# Reshaping a minibinder for a helix-turn-helix protein

Our target is a helix-turn-helix domain-containing protein from Eubacteriales, possibly one domain of a longer chain. The site is a largely hydrophobic patch on its helices, bordered by glutamates and a short loop.

Target sequence: MSINERFFKTLEEKGIKASEIAKALNVNNSIISAWKTRGTNPPIEYTVQICKLLGISIEYYITGKDSNELSDEEQELLNFYRQLPEKEQLRELGRLEARAEMFKGKLSESKIG

Starting binder, 64 residues: QRRRRLRRAARQLARLVRLFAAYRREYPPDDDGDDDDEAERREFRRFARIFAPEFPEALRAALQ

This is the structural model for those sequences.
């Protein structure tokens, strides 16, 4: 599935009108229609704004996968993290690091079973 | 602590590399004959300019 196909499929699935995208990007509706008709990907410069409007990760938009190495749950965690302000992101990283250190010994025990 | 920071930075770098590779695939230049180091650096700078504001502050701090 191309970026073009994923873009328009996501609009349909989430009920987002192409006119809403055009307004947010400050382009004519005809520009959005041309992408669909020609099968071209939206210009790369709009990627960040498009992903915010669609509520999807940049990785998913570009690759079709939230991560090549991440489970669905891990990707969902990353999506929530990215919604946080920068200061809150730092706080949550510290919390996660501390918790991971607590579980290092427990991971070894769980792998024995 | 330095090893943990390096592992985290390496994972974020791997994400960046995979994303850049996907960018190159989905937005190929019109002429693939000019595939030298300078052209690759030019494309990476363009990619980074577009996506750098979206990297978490923690990632930027970990790379310094």
């Amino acid at each position: 599935m191309s970026i073009n196909e994923r873009f328009f499929k996501t609009l349909e699935e989430k009920g987002i009108k192409a006119s809403e995208i055009a307004k947010a990007l400050n382009v004519n509706n005809s520009i959005i229609s041309a992408w669909k008709t020609r099968g071209t990907n939206p210009p790369i410069e709009y990627t960040v704004q498009i992903c915010k409007l669609l509520g999807i990760s940049i990785e998913y938009y570009i690759t079709g996968k939230d991560s090549n190495e991440l489970s669905d749950e891990e990707q969902e965690l990353l999506n929530f993290y990215r919604q946080l302000p920068e200061k809150e992101q730092l706080r949550e990283l510290g919390r996660l690091e501390a918790r991971a250190e607590m579980f290092k010994g427990k991971l070894s025990e769980s792998k024995i079973g | 602590q330095r090893r943990r920071r390096l592992r985290r930075a390496a994972r974020q770098l791997a994400r960046l590399v995979r994303l850049f590779a996907a960018y190159r695939r989905e937005y190929p230049p019109d002429d693939d004959g000019d595939d030298d180091d300078e052209a690759e650096r030019r494309e990476f700078r363009r990619f980074a300019r577009i996506f750098a504001p979206e990297f978490p502050e923690a990632l930027r701090a970990a790379l310094q």

All structures and binding effects here are model predictions, and none is an experimental finding.

At the outset, the binder's Leu19, Tyr23, Ile50 and Phe51 cover the patch around the target's Ile44, Ile58 and Ile62. Its Glu26 and Tyr27 meet the target's loop, and its arginines pair with the glutamates. We build each mutant on the best design so far, the incumbent, and compare the two. Substitutions always refer to the binder.

## The acidic rim and the central patch

We begin with R18E, E40D and P53E, together predicted to be neutral. Glu18 cannot keep arginine's salt bridge to the target's Glu69, while the other positions have no steady contact to lose. The mutant's placement is uncertain, but that bridge seems dispensable. We keep the starting design.

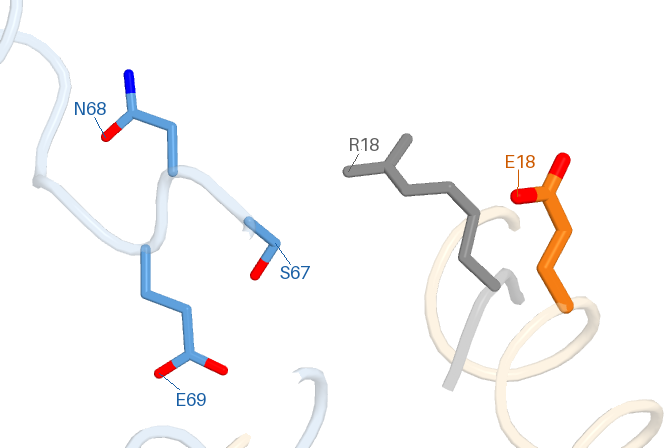
R18E near the target's Asn68 and Glu69, with the old side chain gray, the new one orange and target residues blue. Dashes in these pictures mark polar contacts in a single prediction; the discussion ignores those that don't recur across predictions.

With R4K and L19V, the ranking again holds level, so neither is kept. Lys4 just grazes the target's Glu86. The shorter Val19 trades the target's Ile58 for Glu59 and retains Ile62. The binder shifts, its Arg18 pairing with Glu59 and its Ala22 settling against Ile62 and Thr63, which may compensate.

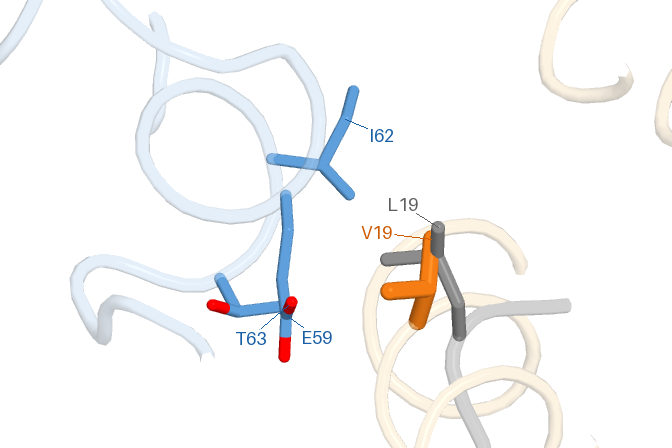
L19V beside the target's Glu59, Ile62 and Thr63.

The mutant carrying L19I, F51Y and E54A ranks lower. All three original residues touch the target's Ile58, and their replacements cannot be placed reliably. A hydroxyl at 51 may suit these nonpolar surroundings poorly, but we cannot separate the effects.

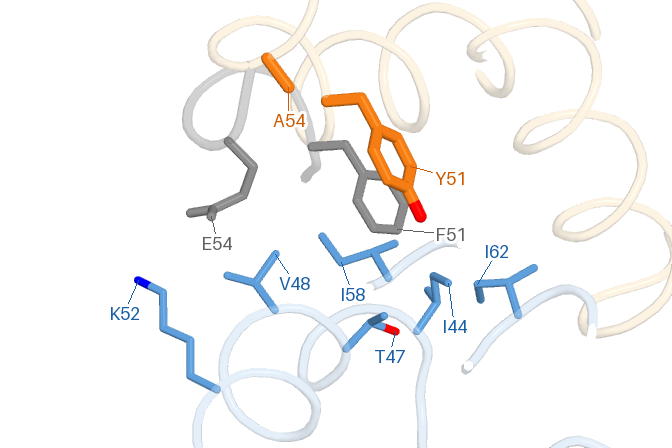
F51Y and E54A near the target's Val48 and Ile58.

A22V with R46D is predicted to be deleterious. Ala22 only brushes the target's Ile62 and Thr63, whereas Arg46 forms a salt bridge with its Glu45. Aspartate could turn that attraction into repulsion, though we have no dependable model to check.

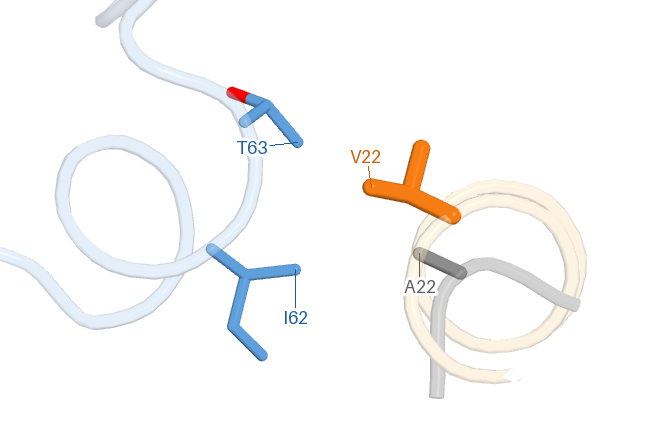
A22V beside the target's Ile62 and Thr63.

Combining R18Y, A22W and A58E should leave predicted affinity about unchanged. Tyr18 exchanges the bridge to the target's Glu69 for contact with Thr63, Trp22 lies against Ile62 and Thr63, and binder position 58 stays clear. A large side chain can apparently fit at 22, but the incumbent remains.

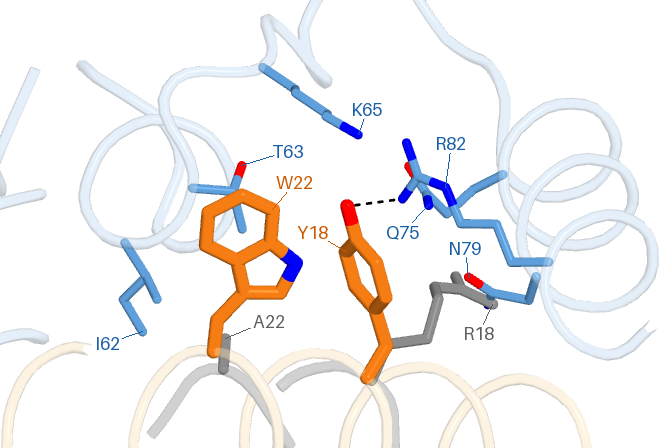
R18Y and A22W near the target's Ile62 and Thr63.

Together, L19R, Y23F and I50V are expected to reduce affinity. The binding mode becomes uncertain. Arginine may bring an unwelcome charge to the target's Ile58 and Ile62, while the other substitutions trim side chains that rest on its Ile44.

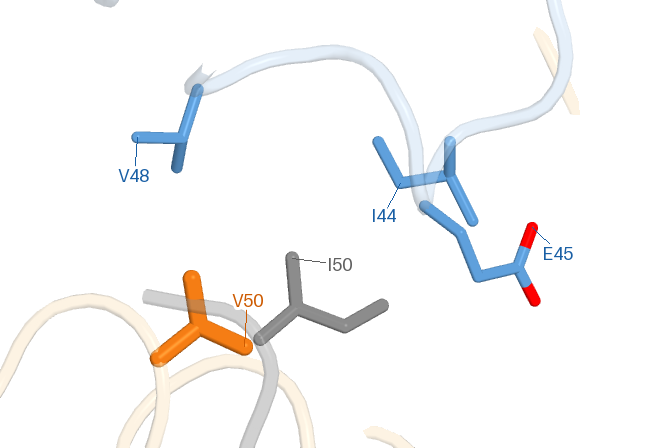
I50V near the target's Ile44, Glu45 and Val48.

Next come A22V, R46Q and E54R, which rank lower and yield no trustworthy complex. Glutamine cannot form the salt bridge to the target's Glu45, and position 54 reverses its charge beside Val48 and Ile58. Both mutants containing A22V also remove Arg46, so either could be responsible.

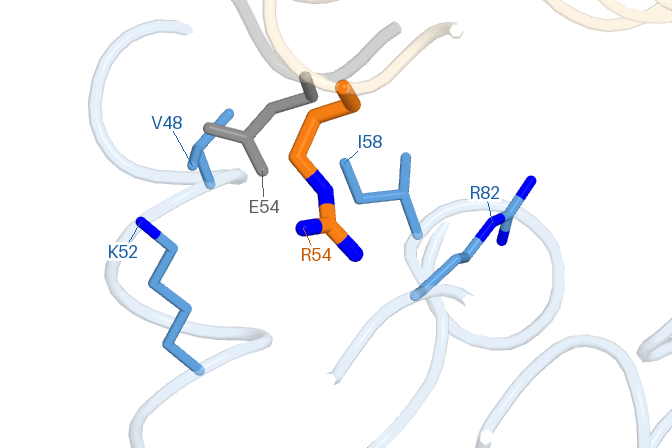
E54R among the target's Val48, Lys52 and Ile58.

## Around the target's Ile58 and Ile62

R3L, V17R and F51L are jointly predicted to be beneficial, giving us a new incumbent. Only position 51 touches the target. Leucine keeps phenylalanine's contacts with the target's Thr47 and Ile58 but releases Ile44 and Val48, and the binder moves. Perhaps the smaller side chain seats better, although the other substitutions may contribute.

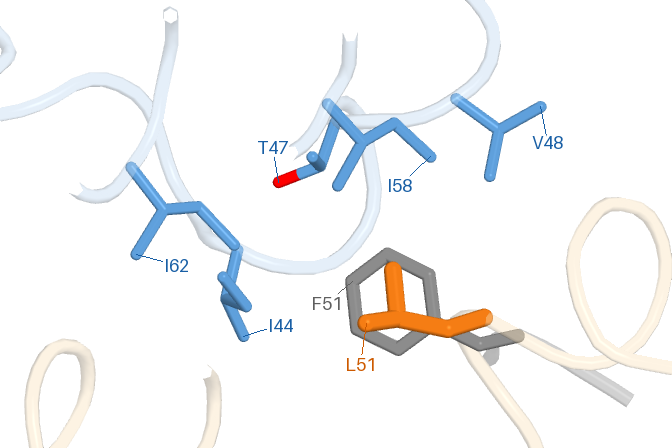
F51L among the target's Ile44, Thr47, Val48 and Ile58.

Adding R11W, A22R and F55G lowers the rank and leaves the docking unresolved. Arg11 has no steady partner, Ala22 skims the target's Ile62 and Thr63, and Phe55 skims its Glu59. Such light contacts explain little; charge near Ile62, or a looser binder loop from glycine, might matter.

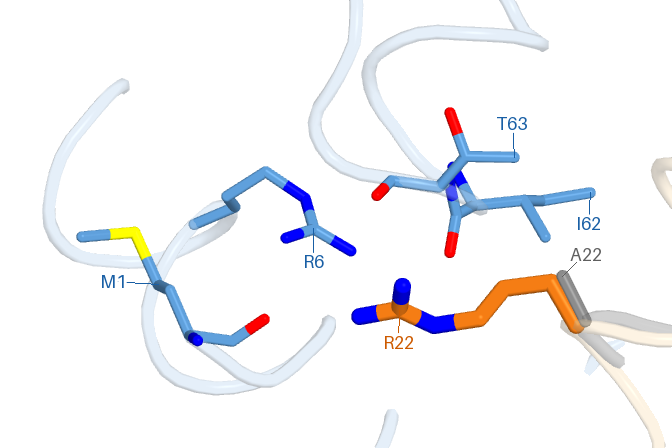
A22R near the target's Arg6, Ile62 and Thr63.

The pair A14P and E54V is expected to enhance affinity, and we carry both forward. Position 14 remains off the interface. Glu54 lies against the target's Val48 and Ile58, whereas Val54 touches just Ile58. Replacing a carboxylate with a nonpolar group plausibly suits that surface, though proline's share is unknown.

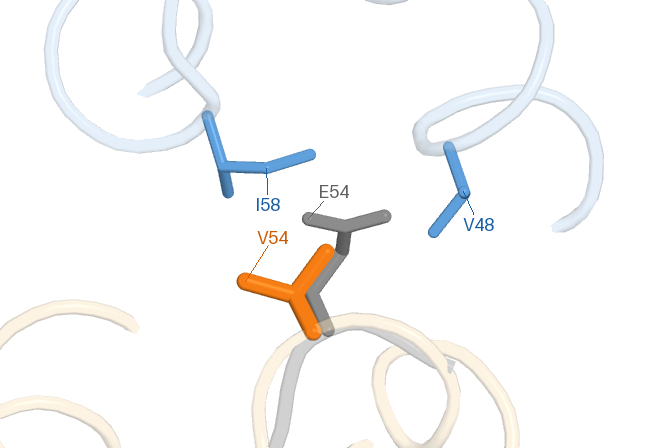
E54V beside the target's Val48 and Ile58.

## The second helix and the loop-facing edge

With E40V and A52E, the mutant ranks higher and becomes the incumbent. Both positions lie in the binder's second helix, and neither steadily touches the target before or after. The contacts offer no explanation.

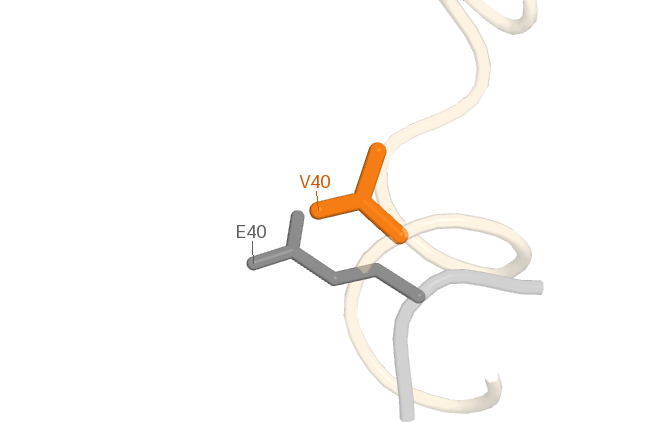
E40V, with no target residue close enough to draw.

Q12Y plus E26R is predicted to be strongly deleterious. Gln12 has no stable partner, but Glu26 rests on the target's Ile3 and hydrogen-bonds to its Asn41, including through backbone. Arginine is longer and donates hydrogen bonds where glutamate accepts them. That may disrupt this edge, though the new arrangement is uncertain.

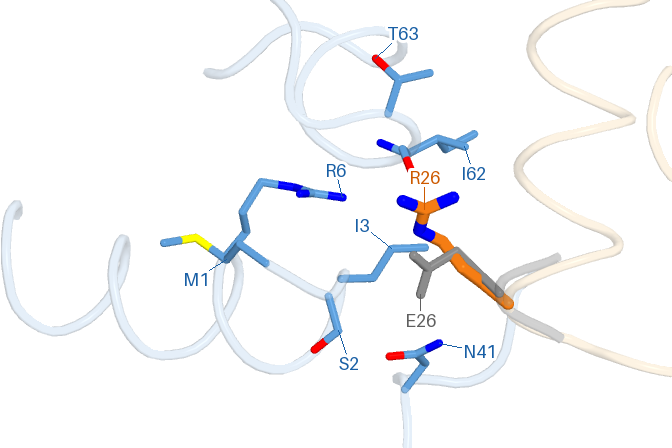
E26R near the target's Ile3, Arg6 and Asn41.

R46Y and I50L come out neutral in the prediction and are set aside. Tyr46 replaces the salt bridge to the target's Glu45 with a hydrogen bond and close contact. Leu50 covers its Ile44 and Glu45 as isoleucine does, while the binder's Leu51 loses Thr47. Position 46 therefore seems not to require a charge.

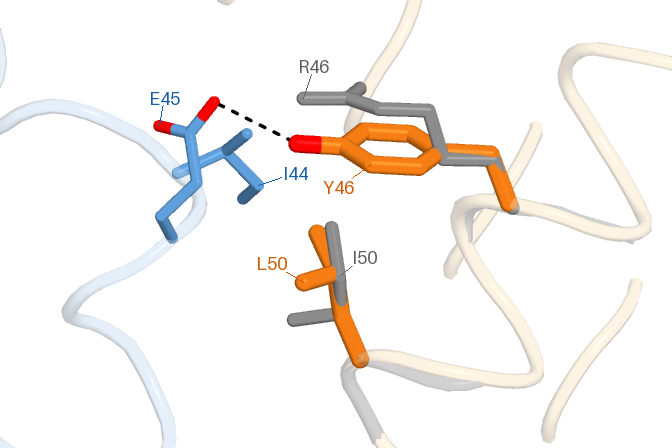
I50L and R46Y beside the target's Ile44 and Glu45.

For R7N, Y27N and F47L, we expect a large reduction in affinity. Position 7 stays clear, and Leu47 preserves contact with the target's Ile44. Tyr27, however, spans the target's Ile3 and Asn41 through Ile44, and hydrogen-bonds to the backbone of Pro42. Asn27 manages only a hydrogen bond to Asn41, and the binder's Pro53 also leaves the target's Val48. Losing the ring is the likeliest cause.

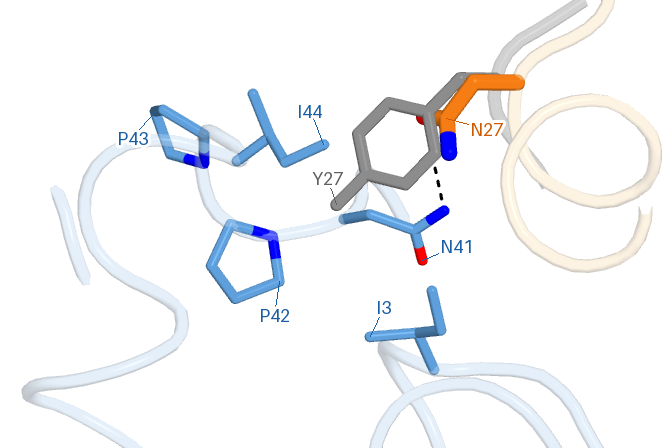
Y27N beside the target's Ile3 and Asn41 through Ile44.

## The patch and its polar margins

The R11T, L51Y mutant ranks far lower, with no reliable placement. In the incumbent, Arg11 now touches the target's Asp72, and Leu51 meets its Thr47 and Ile58. Tyrosine at 51 again accompanies a decline. Since phenylalanine is accommodated, we might suspect the hydroxyl, but tyrosine is never tested alone.

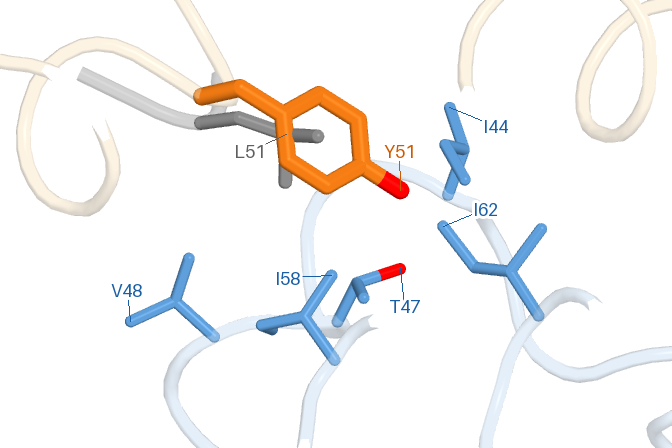
L51Y among the target's Thr47, Val48 and Ile58.

R15N, E26K and P53V are predicted to be highly deleterious. They remove the salt bridge to the target's Glu59, reverse the charge beside its Ile3 and Asn41, and alter the residue touching its Val48. The resulting complex is uncertain, but the parallel with E26R suggests that position 26 disfavors positive charge.

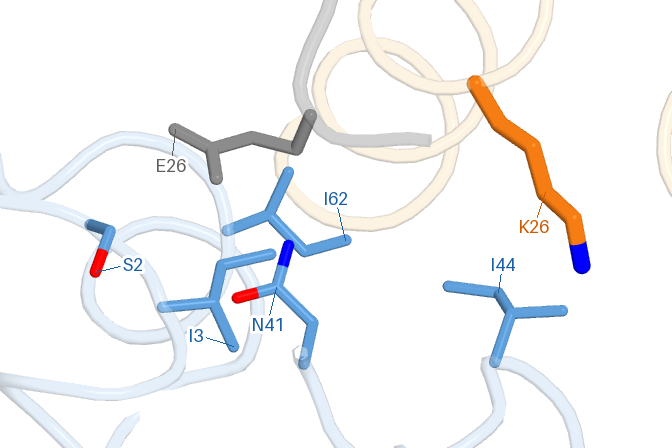
E26K near the target's Ser2, Ile3 and Asn41.

D34G, D37E and A62V together are expected to enhance affinity, and all are kept. They sit in the binder's loop, second helix and third helix, respectively, without steady target contact in either design. An effect on the binder's own fold is possible, but the contacts cannot tell us.

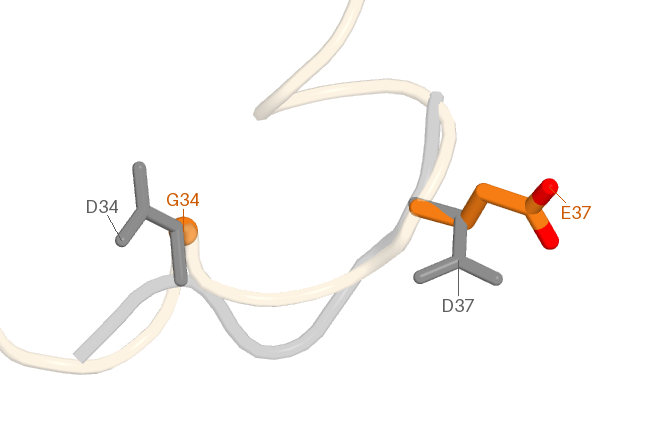
D34G and D37E, with no target residue close enough to draw.

## What the target asks of a binder

That mutant is our best overall, ranking far higher than the start, with a confidently modelled interface. It carries R3L, A14P, V17R, D34G, D37E, E40V, F51L, A52E, E54V and A62V.

Final sequence: QRLRRLRRAARQLPRLRRLFAAYRREYPPDDDGGDDEEAVRREFRRFARILEPVFPEALRAVLQ

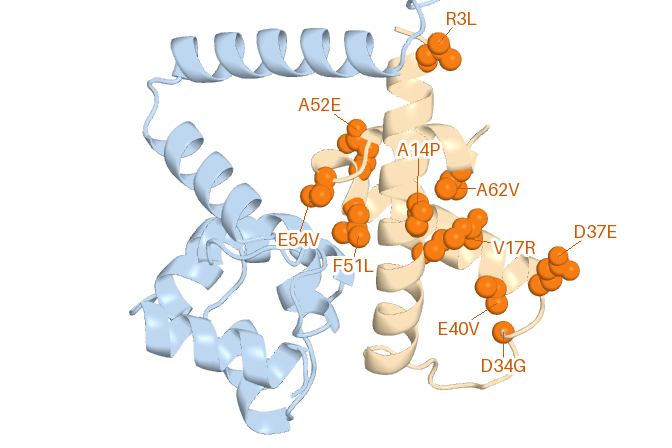
The final complex, with the target pale blue, the binder pale orange and side chains changed from the start as orange spheres.

The predictions favor a hydrophobic center: the binder's Leu19 on the target's Ile62, Tyr23, Phe47 and Ile50 on its Ile44, Pro53 on its Val48, and the aliphatic Leu51 and Val54 on its Ile58. At the target's loop, they favor a hydrogen-bonding aromatic at binder position 27 and glutamate at 26. Along the rim, the binder's Arg15 pairs with the target's Glu59, and position 46 engages Glu45 through arginine or, about equally, tyrosine.

They argue most strongly against positive charge at binder position 26, a small polar residue at 27 and tyrosine at 51, and more tentatively against arginine at 19 or valine at 22. Because substitutions always come in groups, each preference remains an inference, and some predicted gains arise entirely away from the interface.